# Designing a nanobody against a recombinase zinc beta ribbon domain-containing protein

Target, a recombinase zinc beta ribbon domain-containing protein: MNATRPSLISGGSLCGRAAAWGRRHMAASTDPYLLRTLLWCGRCDVPMHPHPHCGERTYKCPLGCRKVPLSAEAIEAVTWTAAERRATLSGIAPPFRKSVLEQLLVKVILRANAPDDLRYIWRT

Starting nanobody binder, numbered sequentially along its chain: QVQLQESGGGLVQAGGSLRLSCTTSGFTGNLEIISWFRQAPGEEREFVGAILVSNGLIDYADSVKGRFTISRDNAKNTFYLQMNSLKTEDTAVYYCAKYEIIIRDGSINAQWYWGQGTQVTVSS

The two are predicted to dock like this:
């Protein structure tokens, strides 16, 4: 198992210790996952699910089609940059980002043929 | 055609309180953020706090957290900045601003609209 790496680099590797035990469920009112309702698996055509992993936030396909959880921080940052460029956004406080993305996007698709290839479906 | 009008500025002693008002008029876009900024002479404009109108989420700059409170009058197009425990470094012209996202004919436009400003002076 890849869990033996000293994965403080741990961008999705299994933790070497009991970190996954006692995993916390977030209250709906303080959801830290920017793309919870927006990110879709392009292979399975289902929403990707938030998945806390070794103290890091990730997204995973609930049907298990991908071996490695996807960094939530990385996908969210790329998506926000795309939204900024698409709509020429400026000065948006981070807590408002989810509402802005929901206004701009129908969904974000992780494409079937490339694990890091995102397709944005804009509401316009 | 969007208009914002601030009021409530004035002179106050350090440790005192003051309440600013911002009345908005004009069209309502697809997404609205009402923000407070301030600018002291010779300094750049500084974010103070903001409210996302649709869901009431509020964000504050670290320098004012716990001292300033943003609220709204649901029956009026009026937003408030309650400033408590004022310090001399809070002396500035305070601006109300509105950020709107407008989706029209395949275009997304986002724009800030600014009020005229109101002076707040905190004396020692």

Every structure and binding outcome here is a computed prediction, with no laboratory measurement behind it.

## Mutant 1

Q: What happens on changing the binder's aspartate 59 to serine in CDR2 and glycine 106 to serine in CDR3?

A: The pair is predicted to boost binding, and this becomes the working design. Asp59 rests against target Ala93 and Pro95, whereas the smaller Ser59 meets Pro95 and Phe96. Position 106 stays peripheral. Elsewhere, binder Ile33 reaches target Ile92, binder Phe47 reaches target Ala93, and binder Tyr99 hydrogen-bonds to the target's Thr88 backbone, while binder Ile108 leaves target Ala87. The benefit may come from this wider resettling.

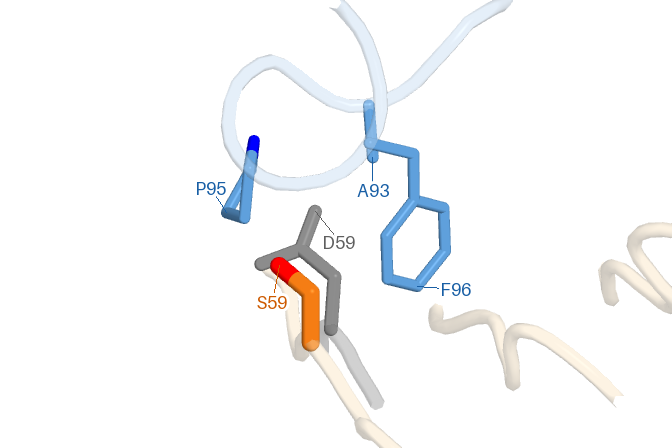
Aspartate 59 to serine, with the old side chain gray, the new one orange, and target Ala93, Pro95 and Phe96 blue. Here and below, any dashes link polar atoms that lie close in one sampled model; the description keeps to bonds found in a majority of the models.

## Mutant 2

Q: How does the binder respond to changing asparagine 30 to tyrosine in CDR1?

A: This is predicted to diminish binding greatly, so Asn30 stays. Both side chains merely graze target Gln103, and the contacts do not explain the loss.

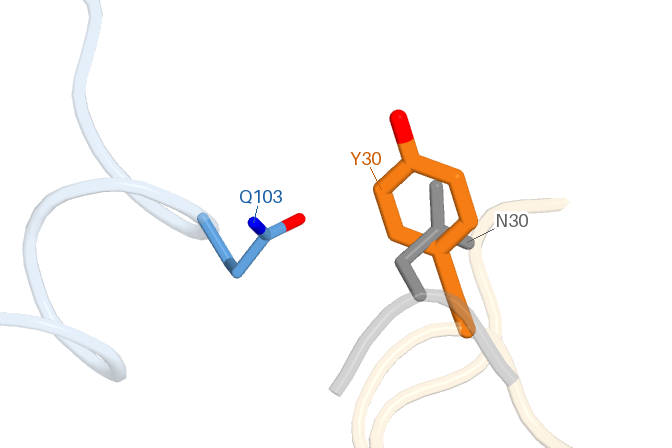
Asparagine 30 to tyrosine, beside target Gln103.

## Mutant 3

Q: What if the binder changes isoleucine 51 to threonine in CDR2, plus tyrosine 99 to aspartate, isoleucine 103 to valine and isoleucine 108 to leucine in CDR3?

A: Predicted binding diminishes sharply, no reliable complex emerges, and the changes are dropped. In the working design, Tyr99 lies against target Thr88, Ile92 and Val100, Ile103 meets target Gln103, and Ile108 meets target Leu104 and Thr124. Ile51 hardly reaches the target. A charged aspartate on a largely nonpolar patch is a plausible cause, though it is not tested alone.

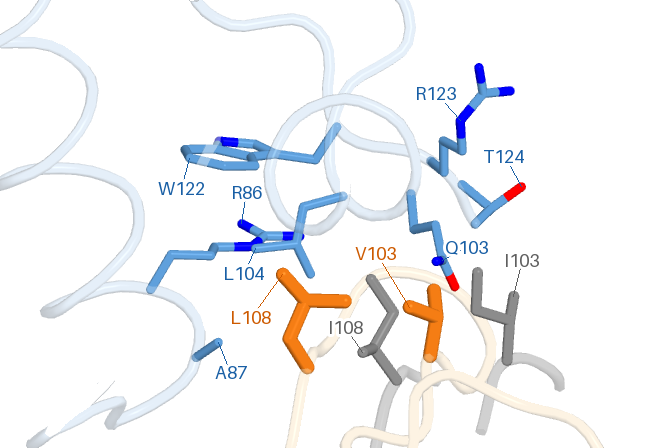
Isoleucine 108 to leucine and isoleucine 103 to valine, near target Gln103, Leu104 and Thr124.

## Mutant 4

Q: What follows from changing the binder's isoleucine 58 to proline, tyrosine 99 to arginine, serine 107 to arginine and isoleucine 108 to valine?

A: The set is predicted to diminish binding severely, with no trustworthy placement, and is discarded. Arginine puts a charge where Tyr99 covers target Ile92 and Val100, and valine shortens the side chain facing target Leu104. Ile58 and Ser107 only brush the target, although proline could distort CDR2. Any of these may contribute.

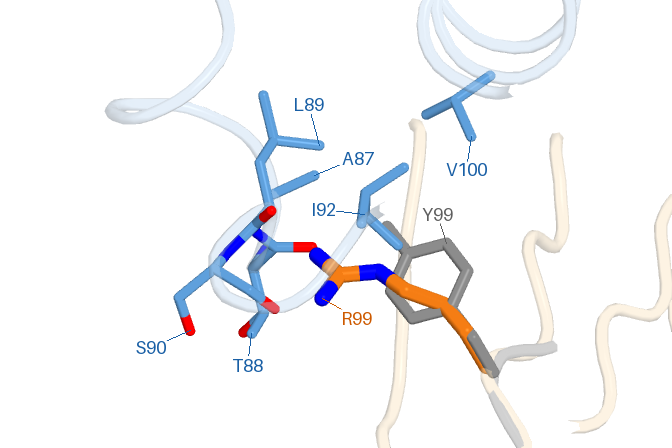
Tyrosine 99 to arginine, overlaid on the working design's pose near target Thr88, Ile92 and Val100.

## Mutant 5

Q: How does the binder fare with leucine 31 to lysine, alanine 50 to methionine, isoleucine 101 to serine and alanine 110 to tyrosine?

A: Binding is predicted to diminish greatly, and the mutant, which cannot be placed with confidence, is set aside. Binder Leu31 and Ile101 both lean on target Val100 and Gln103, so polar replacements probably strip away hydrophobic cover. Extra bulk may also fit poorly at Ala50, against target Phe96, or at Ala110, near target Ala87 and Thr88.

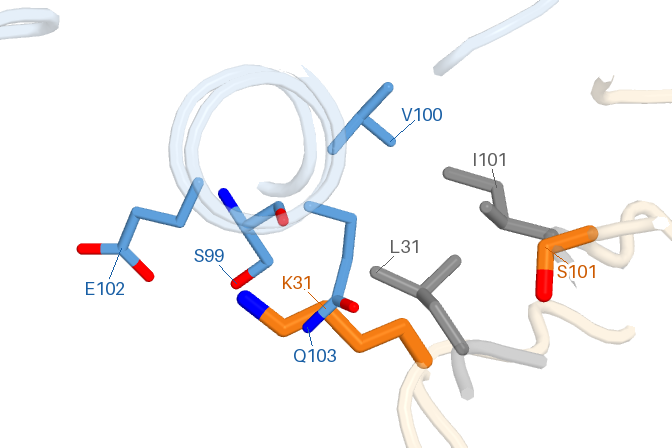
Leucine 31 to lysine and isoleucine 101 to serine, overlaid on the working design's pose near target Ser99, Val100 and Gln103.

## Mutant 6

Q: What does changing isoleucine 103 to histidine do in the binder's CDR3?

A: It is predicted to boost binding and joins the working design. Isoleucine simply rests on target Gln103. Histidine keeps that contact and adds hydrogen bonds to the glutamine's side chain and backbone. Its ring nitrogens offer polar partners that a hydrocarbon lacks, which likely explains the gain.

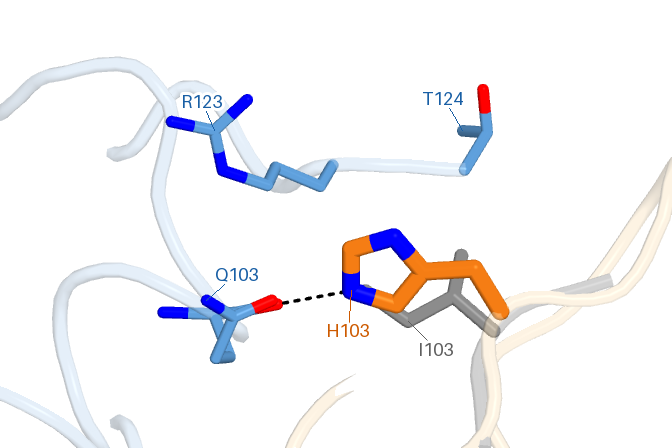
Isoleucine 103 to histidine, with target Gln103, Arg123 and Thr124.

## Mutant 7

Q: What about leucine 57 to methionine and serine 59 to aspartate in the binder's CDR2, with glutamate 100 to valine and alanine 110 to glutamine in CDR3?

A: Together they are predicted to boost binding, and all are carried forward. Met57 spans target Pro95 and Phe96, where leucine meets only Phe96. Asp59 returns to target Ala93 and Pro95, and position 100 makes no lasting contact either way. The longer Gln110 lies on target Ala87 and hydrogen-bonds to the Thr88 backbone.

Binder Trp112 also gains a bond to that backbone, while binder Tyr99 trades target Thr88 for Leu89 and binder Ile33 loses target Ile92. Better pairing with this target loop may be the benefit, but no single change can be credited.

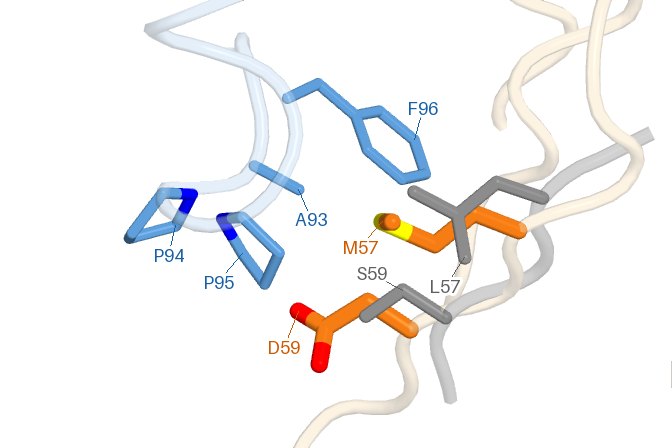
Serine 59 to aspartate and leucine 57 to methionine, beside target Ala93, Pro95 and Phe96.

## Mutant 8

Q: What is the effect of isoleucine 51 to valine in the binder's CDR2?

A: Predicted binding is essentially unchanged, and Ile51 remains. Either residue only skims target Phe96, so trimming a methyl group probably removes little from the interface.

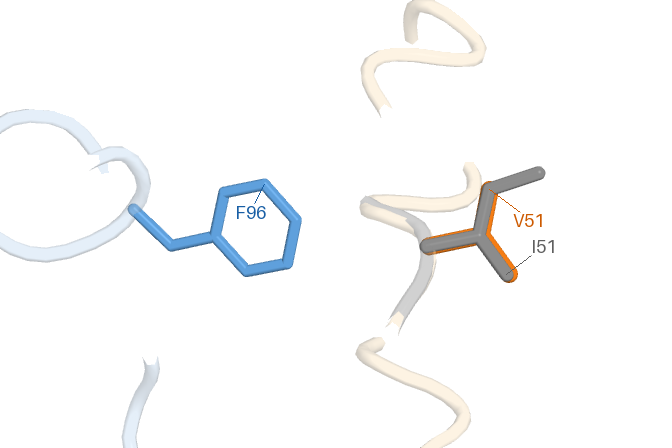
Isoleucine 51 to valine, near target Phe96.

## Mutant 9

Q: Suppose the binder changes alanine 50 to valine, aspartate 59 to serine, glutamine 110 to isoleucine and tryptophan 112 to asparagine. What then?

A: Computed binding diminishes steeply, no dependable pose is found, and nothing is kept. Trp112 covers target Thr88, Gly91 and Ile92 and hydrogen-bonds to the Thr88 and Ser90 backbone. Asparagine lacks that broad surface, and isoleucine cannot supply the side-chain hydrogen bonding of Gln110. A lost grip on the loop seems likely, although the CDR2 changes near target Pro95 and Phe96 may contribute.

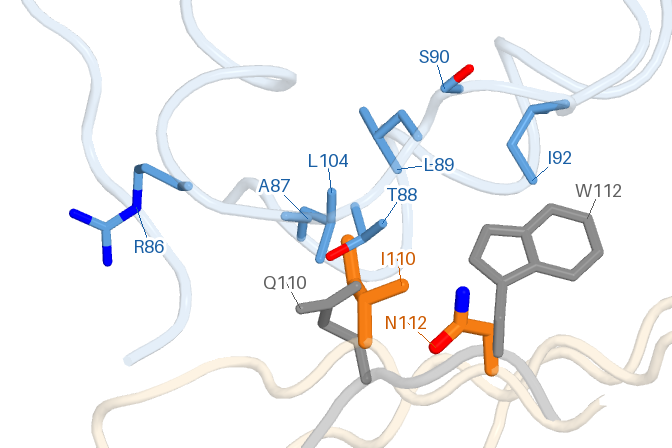
Tryptophan 112 to asparagine and glutamine 110 to isoleucine, overlaid on the working design's pose near target Ala87, Thr88, Ser90 and Ile92.

## Mutant 10

Q: How do methionine 57 to tryptophan and glutamine 110 to phenylalanine affect the binder?

A: They are predicted to diminish binding and are not adopted. Despite its size, Trp57 only grazes target Pro95 and Phe96, where methionine sits closely. Phe110 lies against target Arg86 and Ala87 but gives up the hydrogen bond to Thr88. Either loss could matter.

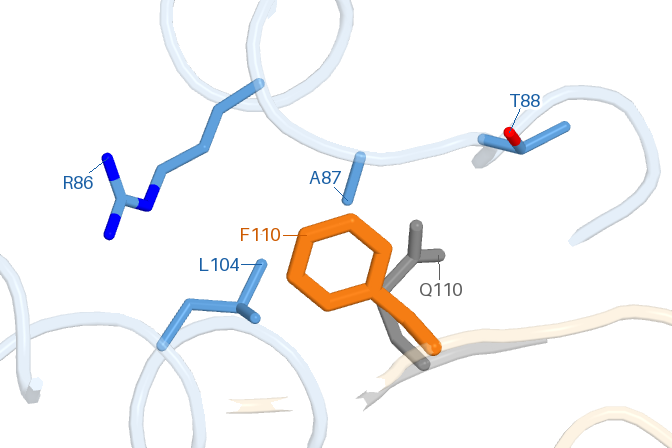
Glutamine 110 to phenylalanine, with target Arg86, Ala87 and Thr88.

## Mutant 11

Q: What comes of changing the binder's methionine 57 to leucine, serine 107 to threonine, asparagine 109 to arginine and glutamine 110 to alanine?

A: Binding is predicted to diminish, so the working design stands. Leu57 still meets target Pro95 and Phe96, and positions 107 and 109 engage little or not at all, before or after. Ala110 loses glutamine's hold on target Ala87 and Thr88. Binder Trp112 also loses its bond to target Thr88, though binder Tyr99 regains one, and binder Ile101 leaves target Leu104. These shifts suggest position 110 without proving it.

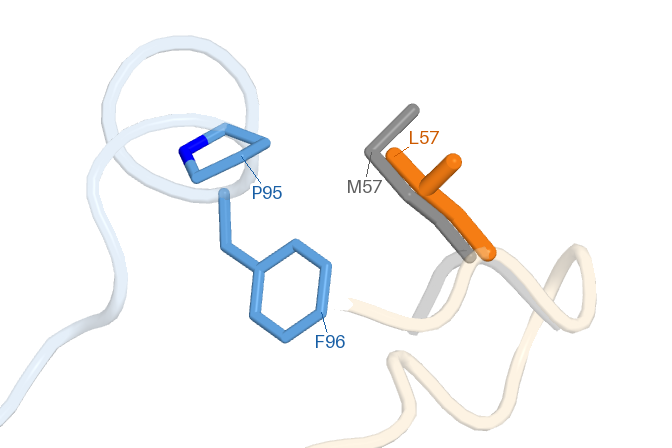
Methionine 57 to leucine, beside target Pro95 and Phe96.

## Mutant 12

Q: How does isoleucine 51 to leucine in the binder's CDR2 turn out?

A: Modelled binding holds about level, and Ile51 is retained. Leucine is similarly hydrophobic and just as marginal to target Phe96, which probably explains the tolerance.

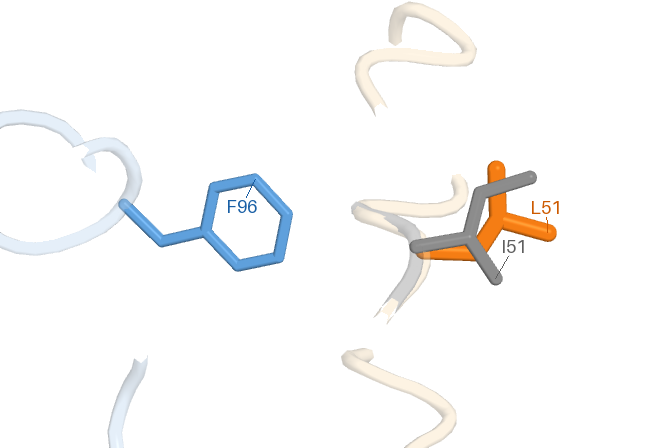
Isoleucine 51 to leucine, near target Phe96.

## Mutant 13

Q: What if the binder takes alanine 50 to methionine in CDR2 and isoleucine 108 to tyrosine in CDR3?

A: The pair is predicted to diminish binding greatly, gives no credible complex, and is rejected. Ala50 already touches target Phe96, and Ile108 nestles against target Leu104, Arg123 and Thr124. Larger side chains may crowd either site.

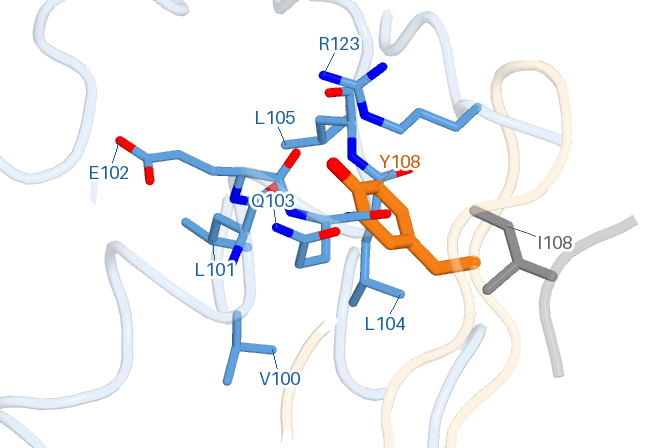
Isoleucine 108 to tyrosine, overlaid on the working design's pose near target Gln103, Leu104 and Arg123.

## Mutant 14

Q: Within the binder's CDR1, what do asparagine 30 to aspartate and isoleucine 33 to leucine do?

A: They are predicted to diminish binding, and neither is kept. Position 30 still brushes target Gln103, and position 33 still meets target Phe96. However, binder Asp59 loses target Ala93, and binder Tyr99 shifts from target Leu89 to Val100. The new charge or branching may nudge the fit, but the contacts give no clear cause.

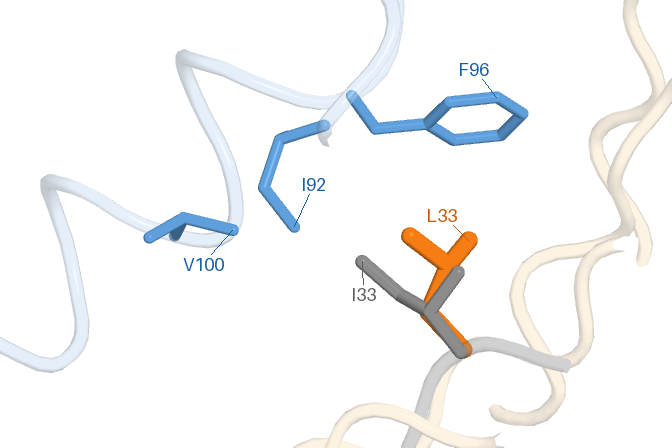
Isoleucine 33 to leucine, with target Ile92, Phe96 and Val100.

## Mutant 15

Q: What results from tyrosine 99 to asparagine and isoleucine 101 to glutamine in the binder's CDR3?

A: Predicted binding diminishes drastically, the pose becomes uncertain, and the working design is unaltered. Tyr99 covers target Leu89 and Ile92, while Ile101 lies on target Gln103 and Leu104. Polar amides are probably poor partners for this mostly hydrophobic surface.

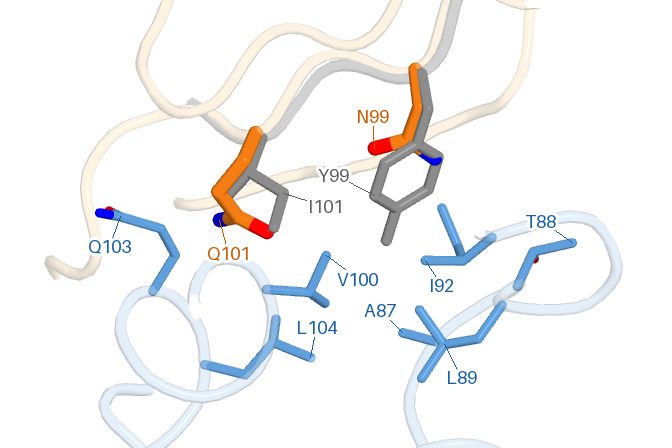
Isoleucine 101 to glutamine and tyrosine 99 to asparagine, overlaid on the working design's pose near target Leu89, Ile92, Gln103 and Leu104.

## Mutant 16

Q: What does changing the binder's methionine 57 to leucine do by itself?

A: It leaves predicted binding much the same, so Met57 stays. Both nonpolar side chains lie against target Pro95 and Phe96. This suggests that the gain in mutant 7 and the loss in mutant 11 owe more to their other changes.

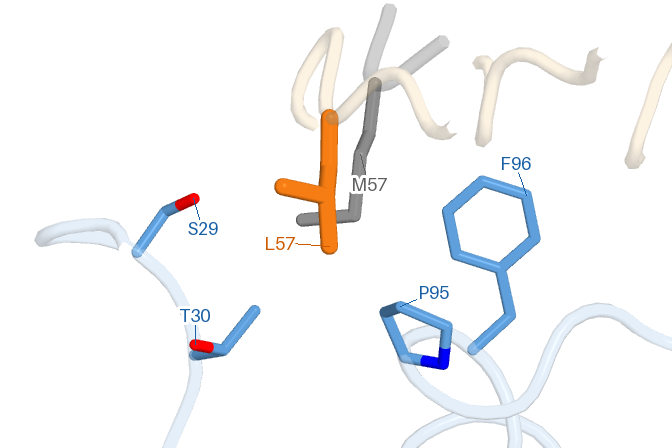
Methionine 57 to leucine, with target Ser29, Thr30, Pro95 and Phe96.

## Mutant 17

Q: How does the binder respond to alanine 50 to valine, isoleucine 51 to aspartate, tyrosine 99 to leucine and isoleucine 101 to threonine?

A: The combination is predicted to diminish binding heavily, yields no convincing pose, and is dropped. Valine adds bulk beside target Phe96, and aspartate puts a charge at a previously hydrophobic position. Leu99 and Thr101 offer less nonpolar surface toward target Leu89, Ile92 and Leu104. Their separate effects cannot be untangled.

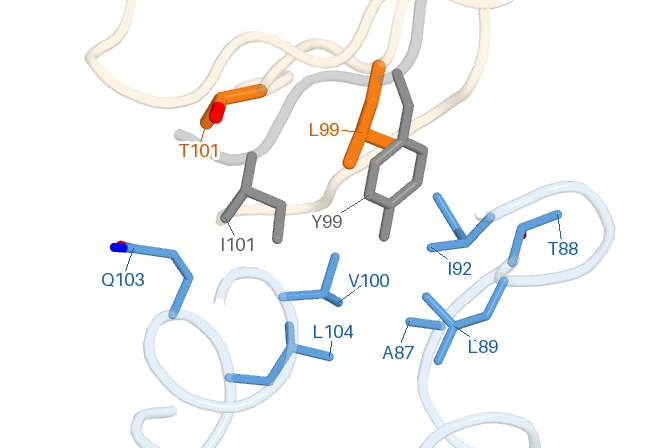
Isoleucine 101 to threonine and tyrosine 99 to leucine, overlaid on the working design's pose near target Leu89, Ile92, Gln103 and Leu104.

## What this target wants

The best design is mutant 7, with a confidently modelled interface and far better predicted binding than the start. Its net changes are leucine 57 to methionine, glutamate 100 to valine, isoleucine 103 to histidine, glycine 106 to serine and alanine 110 to glutamine.

Final sequence: QVQLQESGGGLVQAGGSLRLSCTTSGFTGNLEIISWFRQAPGEEREFVGAILVSNGMIDYADSVKGRFTISRDNAKNTFYLQMNSLKTEDTAVYYCAKYVIIHRDSSINQQWYWGQGTQVTVSS

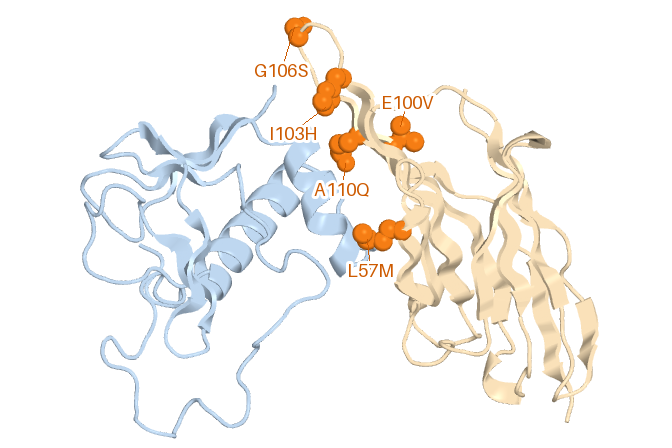
The final complex, with the target pale blue, the binder pale orange and side chains that differ from the start as orange spheres.

The predictions favor hydrophobic cover for the target's helical residues. Binder Ile33, Ala50, Leu52 and methionine or leucine at 57 surround target Phe96, while binder Leu31, Ile101 and Ile108 cover the region of target Val100 and Leu104. Along the neighboring target loop, they favor aromatic Tyr99 and Trp112 on the binder. They also favor hydrogen bonds from binder His103 to target Gln103, and from binder Gln110 and Trp112 to the loop's backbone.

On the binder, the predictions argue against tyrosine at 30. They also discourage extra bulk at 50 or 108, polar replacements at 31 or 101, and giving up Tyr99, Gln110 or Trp112, although these warnings rest on mutants with several changes at once.